Designing an antibody Fv against the rice replication protein A 14 kDa subunit

How does an antibody grip a surface made largely of charged side chains and exposed backbone? This site on the replication protein A 14 kDa subunit from Oryza mixes arginine, lysine and glutamate with several glycines and a few aliphatic residues. Covering polar groups strips away their water, so a binder must offer replacement partners while finding nonpolar surface to lie against.

Target sequence: MDTSGPAAFVNGEILKMFVGRRVRTVVQAQREEGGLLIGQSTDGHQLTIKGASGAPMSHYVEIIGIAEPNQAIRAEVCTDFGENFDPAPFNGLCKLANGQMKDLFL

Starting Fv: VH: QVQLVQSGAEVKKPGASVKVSCKAFGYNFTKYPLHWVRQAPGQGLEWVGWIIIASGVANYAQKFQGRVTMTRDTSISTAYMELSRLRSDDTAVYYCAREVPIEDGHSYFQYWGQGTMVTVSS VL: DIQMTQSPSSVSASVGDRVTIACRASQSIHNFLNWYQQRPGKAPQLLIYAASKLQSGVPSRFSGSGSGTDFTLTINSLQPEDFATYYCQQDFTAYATFGGGTKLEIK

Predicted complex (target, then binder):
């Protein structure tokens, strides 16, 4: 799997700005529906992850993949971080990406 | 009626580049991703990559990273695949294919171009 | 990357025979599996999506089954037009992957 390309750090708030791009995010697994992982982003949005399965409920999972419309990601790599993950520092990293996106709109 | 019409056959020498076009008819060109798939003579299908037509963002199979570029011109509903530093094993038919996303996250390649033969010979 | 392995690579069969073609994924893809038919000199055509759902216009003699890693395409009564090459393709991850193909030849 080629994951050498840059992956933008996103949370649920800014994911829609990265449609078609490689992103990195963290979700807390909530359930699986028809092979789709449904999880909550670190800022509280529901994300749908295709290409990820088997994540235990309540585990935090890092997703690297291609952002799609409607809060969805086609996963390339999934990493199970377990239950002991602090989402707050991740949201700080995403705020920095939010600042970079502001510069792109100027 | 949905149709994808590709540019004609190409003969190239090793080290050259080729740019294949795929013109879309009968649908909103920006609504669906376009994929490129190749097939060497007597061989199977090999996915090259895809482009999100609306944004112009493309993603490539690892084998082709650094040698392939996918672009589009929405004003003429045309997508392009350019492959550089051609080798004899790049000889293949190159297809464009339109992805059709469906409910529940499934997708498939519903519509295909007629294929473009690219021959790389010394 | 998810690797898709098809078997057999070729099959000889007669009109009226029942043929099965297998496809195995290197990891679970649930039911995110498509089957295509390719006749000589033509682009592939979709037969089955979501492992088991027939595309509109596909004859009912075609069926697909399986989930997880193991999938089967079945043709229950071969017709002359069915002699072609068949490919599986996963749409579970961002990187579409095809199986190596199974060529169905007339005996």
């Amino acid at each position: 799997m080629d994951t050498s390309g840059p992956a933008a750090f996103v949370n649920g708030e800014i994911l829609k700005m990265f449609v078609g791009r490689r992103v990195r995010t963290v979700v807390q697994a909530q359930r699986e529906e028809g092979g789709l992982l449904i999880g909550q982003s670190t800022d509280g949005h529901q994300l749908t992850i295709k290409g990820a399965s088997g994540a235990p409920m309540s585990h935090y999972v890092e997703i690297i993949g291609i952002a799609e419309p409607n809060q969805a990601i086609r996963a390339e790599v999934c990493t199970d971080f377990g239950e002991n993950f602090d989402p707050a520092p991740f949201n700080g990293l995403c705020k920095l990406a939010n600042g970079q996106m502001k510069d792109l709109f100027l | 009626q949905v149709q994808l019409v590709q540019s004609g056959a190409e003969v190239k020498k090793p080290g050259a580049s080729v740019k294949v076009s795929c013109k879309a008819f009968g649908y909103n060109f920006t609504k669906y991703p376009l994929h490129w798939v190749r097939q060497a003579p007597g061989q199977g299908l090999e996915w090259v990559g895809w482009i999100i037509i609306a944004s112009g963002v493309a993603n490539y199979a690892q084998k082709f990273q650094g040698r392939v570029t996918m672009t589009r011109d929405t004003s003429i509903s045309t997508a392009y695949m350019e492959l550089s530093r051609l080798r004899s094993d790049d000889t293949a038919v190159y297809y464009c294919a339109r992805e059709v996303p469906i409910e529940d996250g499934h997708s498939y390649f519903q519509y295909w171009g007629q294929g473009t033969m690219v021959t790389v010979s010394s | 990357d998810i690797q898709m392995t098809q078997s057999p690579s070729s099959v000889s069969a007669s009109v009226g025979d029942r043929v099965t073609i297998a496809c195995r994924a290197s990891q679970s893809i649930h039911n995110f599996l498509n089957w295509y038919q390719q006749r000589p000199g033509k682009a592939p055509q979709l037969l089955i999506y979501a492992a088991s759902k027939l595309q509109s216009g596909v004859p009912s003699r075609f069926s697909g089954s399986g989930s997880g890693t193991d999938f089967t395409l079945t043709i229950n009564s071969l017709q002359p037009e069915d002699f072609a090459t068949y490919y599986c393709q996963q749409d579970f991850t961002a990187y579409a992957t095809f199986g190596g193909g199974t060529k169905l030849e007339i005996k």

All structures and outcomes here are computed, with no experimental confirmation. Numbering runs sequentially along each chain and follows no antibody scheme. Each trial starts from the best design so far and is compared with it.

1. Heavy-chain Glu99Asp shortens a residue salt-bridged to target Arg74, while light-chain His30Glu replaces a ring that touches target Gly35 and hydrogen-bonds to Ser53. Together they are predicted to make the binder less potent, and are dropped. The variant has no reliable pose. A shorter acid may struggle to reach the arginine, but the two effects cannot be separated.

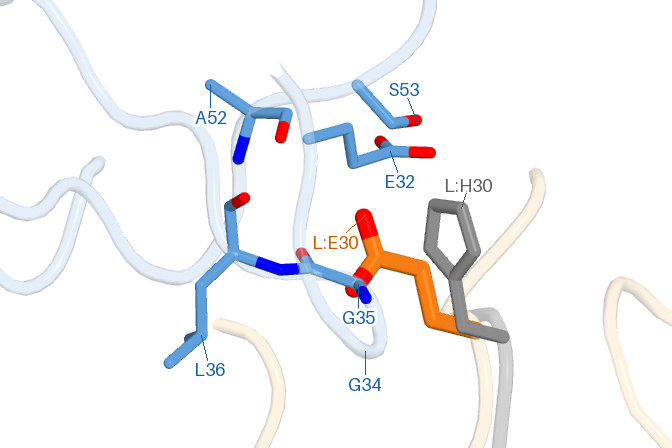
Light-chain His30Glu, overlaid on the earlier pose near target Gly35 and Ser53, with the old side chain gray, the new one orange and target residues blue. In every panel, a dashed line is a polar contact in that particular model; the text follows the consensus of the predictions, so the two can differ.

2. Heavy-chain Asp104Glu lengthens an acid that only grazes target Leu36. The prediction is a probable impairment, so aspartate stays. The modelled placement becomes uncertain, which so marginal a contact does not explain.

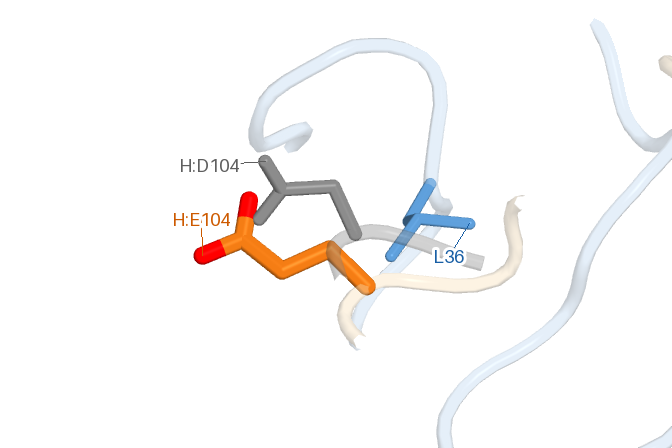
Heavy-chain Asp104Glu beside target Leu36.

3. Heavy-chain Ser55Met changes a residue with no consistent target contact. The variant is expected to underperform the best design so far and is set aside. It docks without confidence; perhaps this loop position has little room for a long side chain.

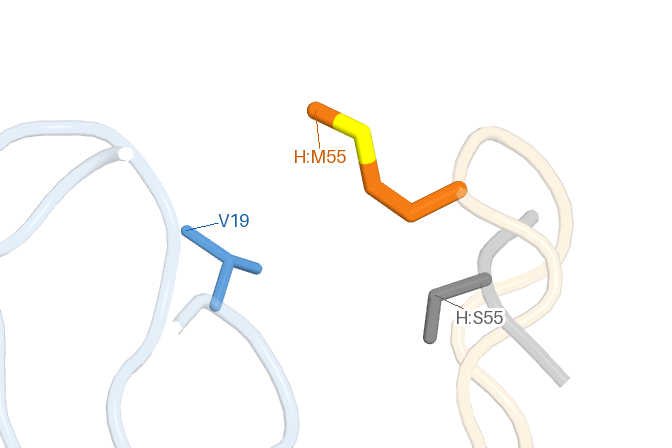
Heavy-chain Ser55Met near target Val19.

4. Light-chain His30Thr removes the ring lying against target Gly35 and hydrogen-bonded to Ser53. The computed outcome is a loss of binding, and histidine stays. No dependable pose emerges. Threonine can also hydrogen-bond, but probably lacks the reach and flat face needed to cover this target loop.

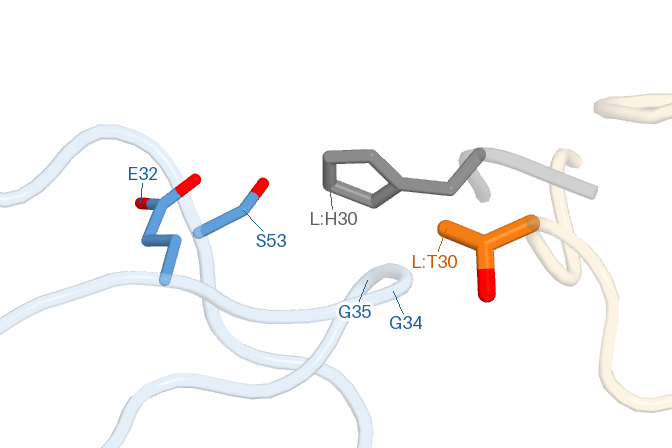
Light-chain His30Thr with target Gly35 and Ser53.

5. Light-chain His30Leu replaces the same ring, and light-chain Phe92Arg changes a residue that rests on target Gly51 and shares a backbone hydrogen bond with it. The pair is predicted to weaken binding and is discarded. The new contacts are unresolved. Arginine may be unwelcome near target Lys50, though losing either ring could also matter.

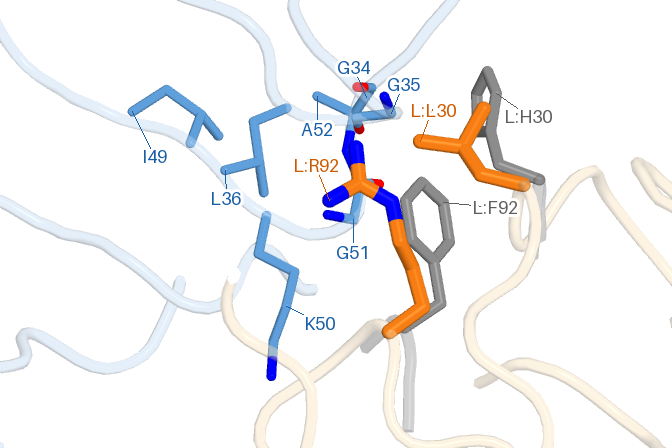
Light-chain Phe92Arg and His30Leu, overlaid on the earlier pose near target Gly35, Lys50 and Gly51.

6. Light-chain Phe32Glu puts an acid where a ring covers target Gly35, Leu36 and Lys50. A probable impairment is predicted, and phenylalanine remains. The complex is no longer confidently placed. Glutamate could in principle pair with the lysine, but that apparently cannot repay the lost packing and the cost of burying a charge.

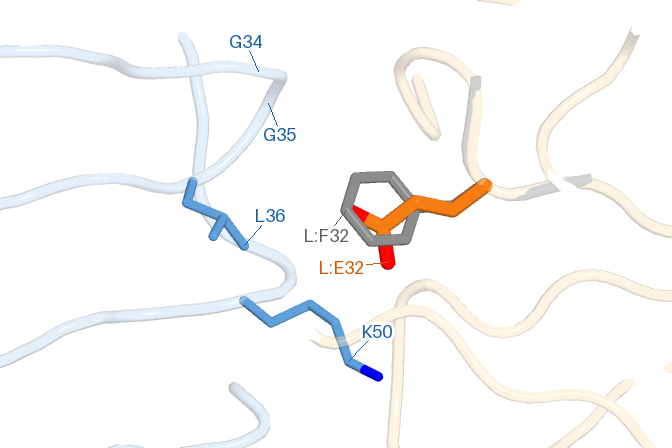
Light-chain Phe32Glu, overlaid on the earlier pose near target Gly35, Leu36 and Lys50.

7. Heavy-chain Gly105Leu adds a side chain to a CDR-H3 residue whose backbone hydrogen-bonds to target Lys50. This binder is predicted to outbind the best design so far by a wide margin, and the edit is carried forward. Leucine keeps that bond and nestles against target Leu36, Lys50 and Ala72. It likely fills a nonpolar gap lined partly by the lysine's hydrocarbon stem, outweighing the loss of the backbone bond between light-chain Phe92 and target Gly51.

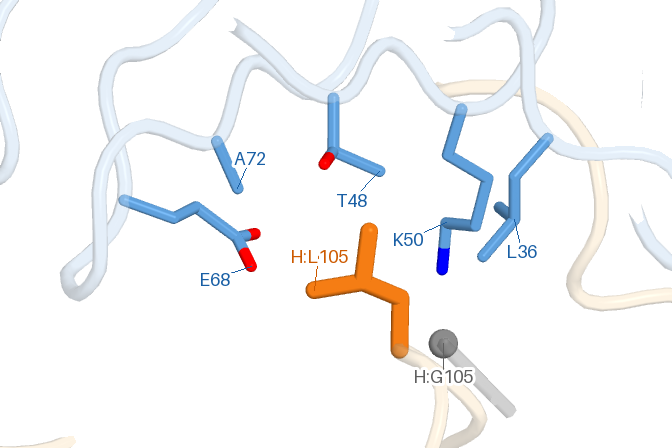
Heavy-chain Gly105Leu among target Leu36, Lys50 and Ala72.

8. Light-chain Phe92Tyr adds a hydroxyl to the ring resting on target Gly51. The modelled outcome is no real change in binding, so the edit is not kept. Tyrosine hydrogen-bonds to the backbone of target Gly35 and Ser53 and packs more broadly. Such bonds may merely replace those already made with water.

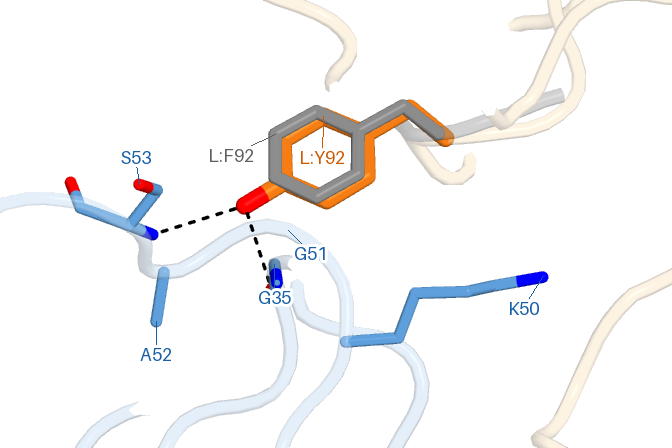
Light-chain Phe92Tyr with target Gly35, Gly51 and Ser53.

9. Heavy-chain Val57Tyr enlarges a residue now touching target Arg22, and heavy-chain Glu99Pro removes the acid paired with target Arg74. They are predicted to leave the binder far less potent, and both are dropped. No trustworthy pose remains. Proline cannot form the salt bridge and may distort CDR-H3, although crowding by tyrosine could contribute.

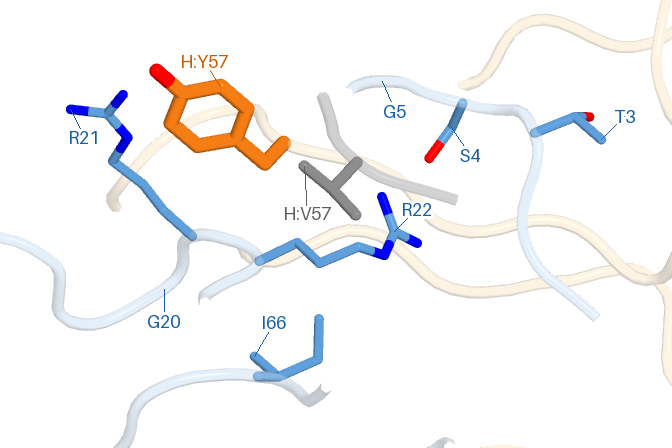
Heavy-chain Val57Tyr near target Arg21, Arg22 and Ile66.

10. Heavy-chain Ser55Arg replaces a serine that now hydrogen-bonds to the backbone of target Gly20, while light-chain Phe92Ser takes the ring off target Gly51. The forecast is a large impairment, and neither is retained. The binding geometry is uncertain. A bulky cation near the target's arginines and the missing aromatic surface are both plausible causes.

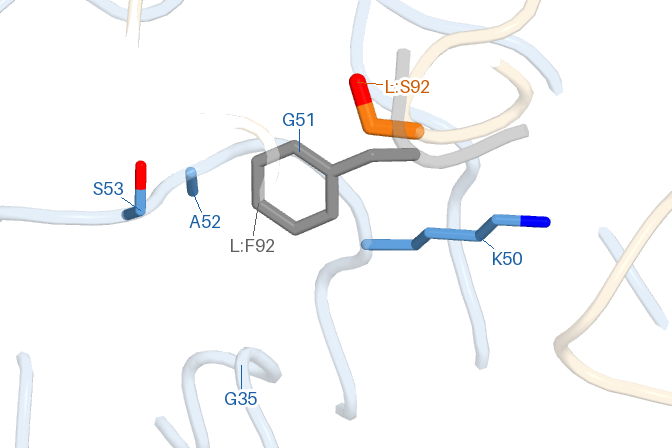
Light-chain Phe92Ser beside target Lys50 and Gly51.

11. Heavy-chain Asn28Thr and Pro33Tyr change two CDR-H1 residues that lack stable target contacts. The variant is expected to outbind the best design so far, and both edits are carried forward. The tyrosine hydrogen-bonds to target Glu68 and leans on Arg74, while light-chain Asp91 gains a salt bridge to target Lys50. The threonine still makes no lasting contact, so tyrosine is the likelier contributor, though neither edit is tested alone.

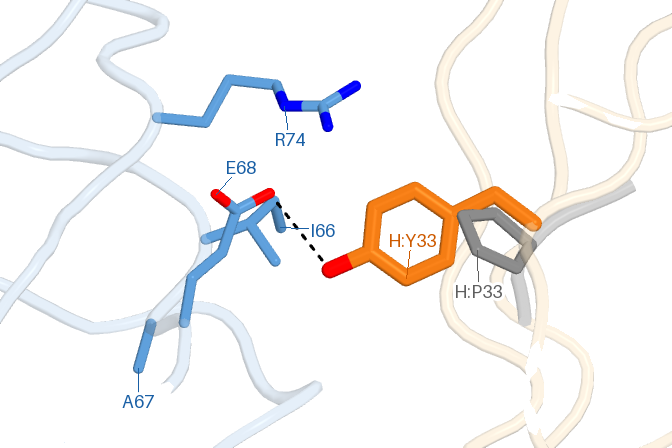
Heavy-chain Pro33Tyr with target Glu68 and Arg74.

12. Light-chain Thr93Lys lengthens a residue that brushes target Gly51. The computed outcome is essentially unchanged binding, and threonine stays. Lysine hydrogen-bonds to that glycine's backbone, and light-chain Ala94 gains a backbone bond to target Ala75. However, heavy-chain Ala58 and Asn59 lose their bonds to target Arg22 and Glu76, and light-chain Asp91 loses its salt bridge. The gains and losses seem to cancel.

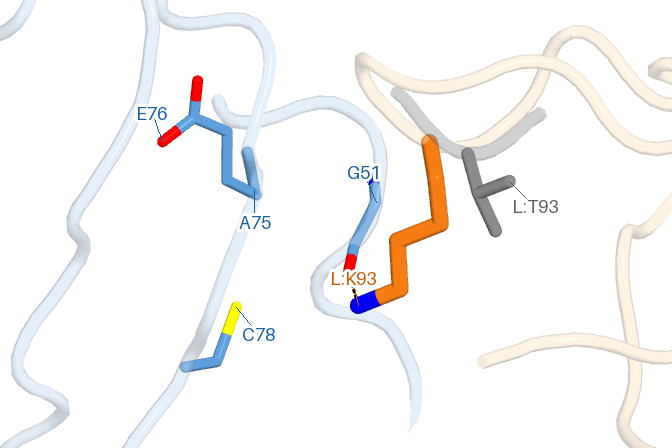
Light-chain Thr93Lys near target Gly51, Ala75 and Glu76.

13. Light-chain His30Tyr exchanges the ring on target Gly35 for a larger one. It is predicted to leave the binder equally potent and is not adopted. Tyrosine hydrogen-bonds to target Glu32 and spreads over Gly34, Gly35 and Ser53. Set beside the threonine result, this suggests that having a ring matters more than extending its contacts.

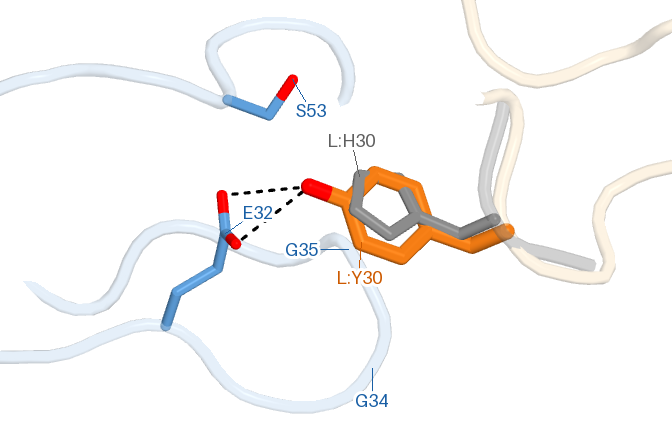
Light-chain His30Tyr with target Glu32, Gly34, Gly35 and Ser53.

14. Heavy-chain His106Ser shrinks a residue that skims target Lys50, and light-chain Phe92Tyr again modifies the ring on target Gly51. The prediction is a probable impairment, so both are discarded. Serine still skims the lysine, and tyrosine again bonds to the backbone of target Gly35 and Ser53. Since the tyrosine alone is neutral in an earlier design, suspicion falls on losing the histidine, although its target contacts do not explain why.

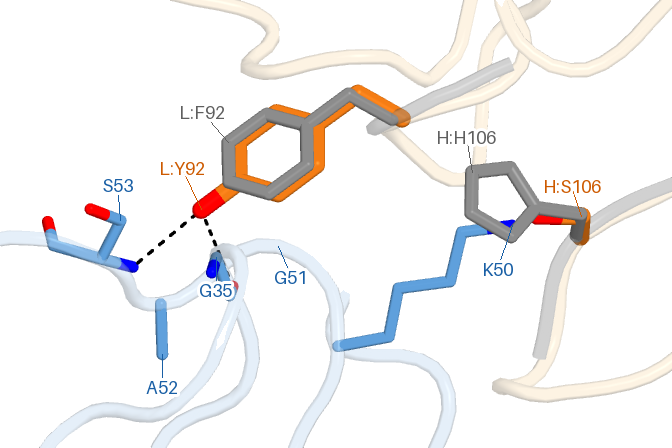
Light-chain Phe92Tyr and heavy-chain His106Ser near target Gly35, Lys50 and Ser53.

15. Heavy-chain Val57His changes a residue in light contact with target Gly20, Arg21, Arg22 and Ile66. This binder is modelled to underperform the best design so far, so valine remains. Histidine hydrogen-bonds to target Ser4 and presses against Arg22 and Ile66, but heavy-chain Ala58 loses its backbone bond to target Arg22, and light-chain Asp91 its salt bridge. The added bulk may shift the Fv out of register.

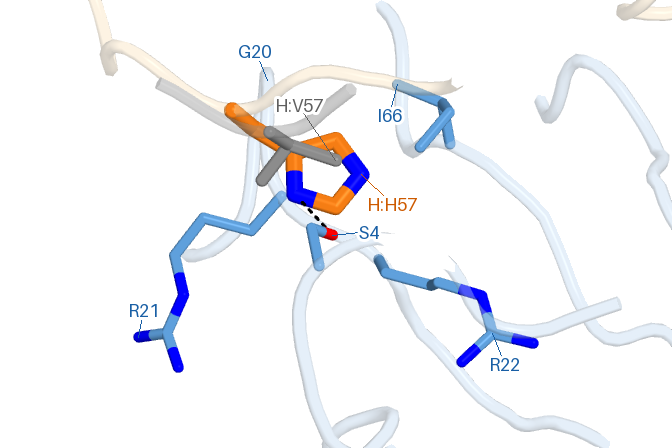
Heavy-chain Val57His with target Ser4, Arg22 and Ile66.

16. Heavy-chain Ala58Gln alters a residue bonded through its backbone to target Arg22, and light-chain Ala94Ser alters one touching target Glu76. The predicted outcome is a gain in binding, and both are carried forward. The two positions keep the same contacts, leaving the gain unexplained. Polar side chains may suit these charged surroundings, but neither edit can be credited alone.

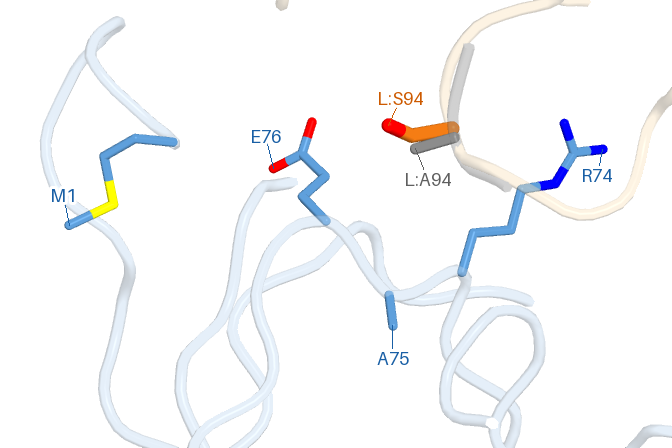
Light-chain Ala94Ser near target Arg74, Ala75 and Glu76.

17. Heavy-chain Ser55Pro removes the hydroxyl at target Gly20, and light-chain Phe32Ile replaces the ring over target Gly35, Leu36 and Lys50. The pair is expected to make the binder much less potent and is dropped. No convincing pose is found. Proline may bend CDR-H2, and branched isoleucine may substitute poorly for a flat ring.

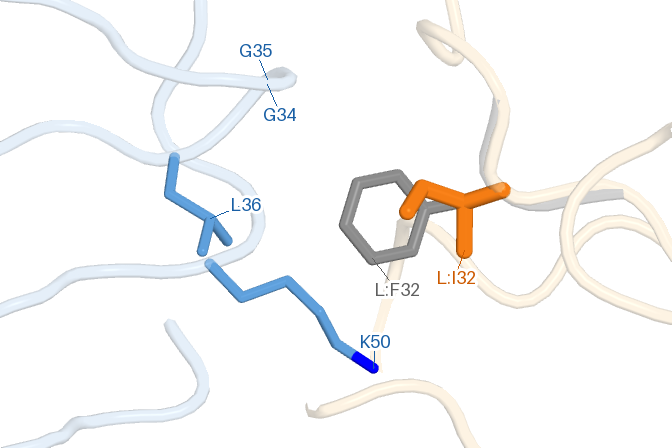
Light-chain Phe32Ile, overlaid on the earlier pose near target Gly35, Leu36 and Lys50.

18. Light-chain His30Tyr enlarges the ring on target Gly35, and light-chain Phe92Trp the ring on target Lys50 and Gly51. The prediction is a probable wash, and neither is kept. Tyrosine again bonds to target Glu32, while tryptophan extends to target Gly35. The smaller rings may already supply most of the useful packing.

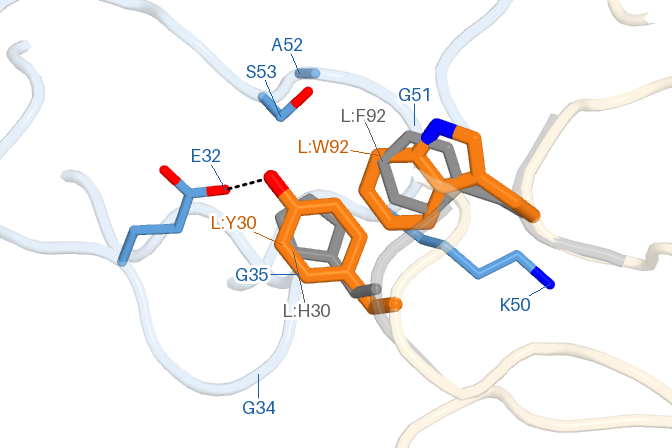
Light-chain Phe92Trp and His30Tyr with target Glu32, Gly35, Lys50 and Gly51.

The best design overall carries heavy-chain Asn28Thr, Pro33Tyr, Ala58Gln and Gly105Leu, plus light-chain Ala94Ser. It is predicted to bind far better than the starting Fv, with a confidently modelled interface.

Final Fv: VH: QVQLVQSGAEVKKPGASVKVSCKAFGYTFTKYYLHWVRQAPGQGLEWVGWIIIASGVQNYAQKFQGRVTMTRDTSISTAYMELSRLRSDDTAVYYCAREVPIEDLHSYFQYWGQGTMVTVSS VL: DIQMTQSPSSVSASVGDRVTIACRASQSIHNFLNWYQQRPGKAPQLLIYAASKLQSGVPSRFSGSGSGTDFTLTINSLQPEDFATYYCQQDFTSYATFGGGTKLEIK

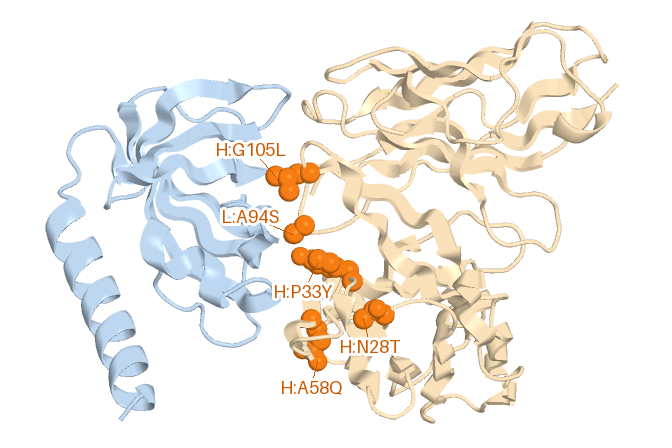
The final complex, with the target pale blue, the binder pale orange and side chains that differ from the start as orange spheres.

What does this target want? Above all, the predictions favor nonpolar cover around target Leu36 and Lys50, supplied by heavy-chain Leu105 and light-chain Phe32, while the backbones of heavy-chain Leu105 and light-chain Asp91 hydrogen-bond to the lysine. At target Arg74, the favored design combines an acid, heavy-chain Glu99, with a ring, heavy-chain Tyr33, which also reaches target Glu68.

Over the target's glycine-rich loops, the predictions favor rings at light-chain positions 30 and 92, with no reward for larger ones. Near target Gly20 to Arg22, they favor small residues, heavy-chain Ser55 and Val57, and an intact backbone bond from heavy-chain position 58. Glutamine there and serine at light-chain position 94 are favored as a pair.

The predictions argue against an acid at light-chain position 32, bulk at heavy-chain positions 55 and 57, and casual changes to heavy-chain Asp104 or, less certainly, His106, despite their faint contacts. Extra hydrogen bonds alone often bring no predicted gain, especially when existing ones are lost in exchange.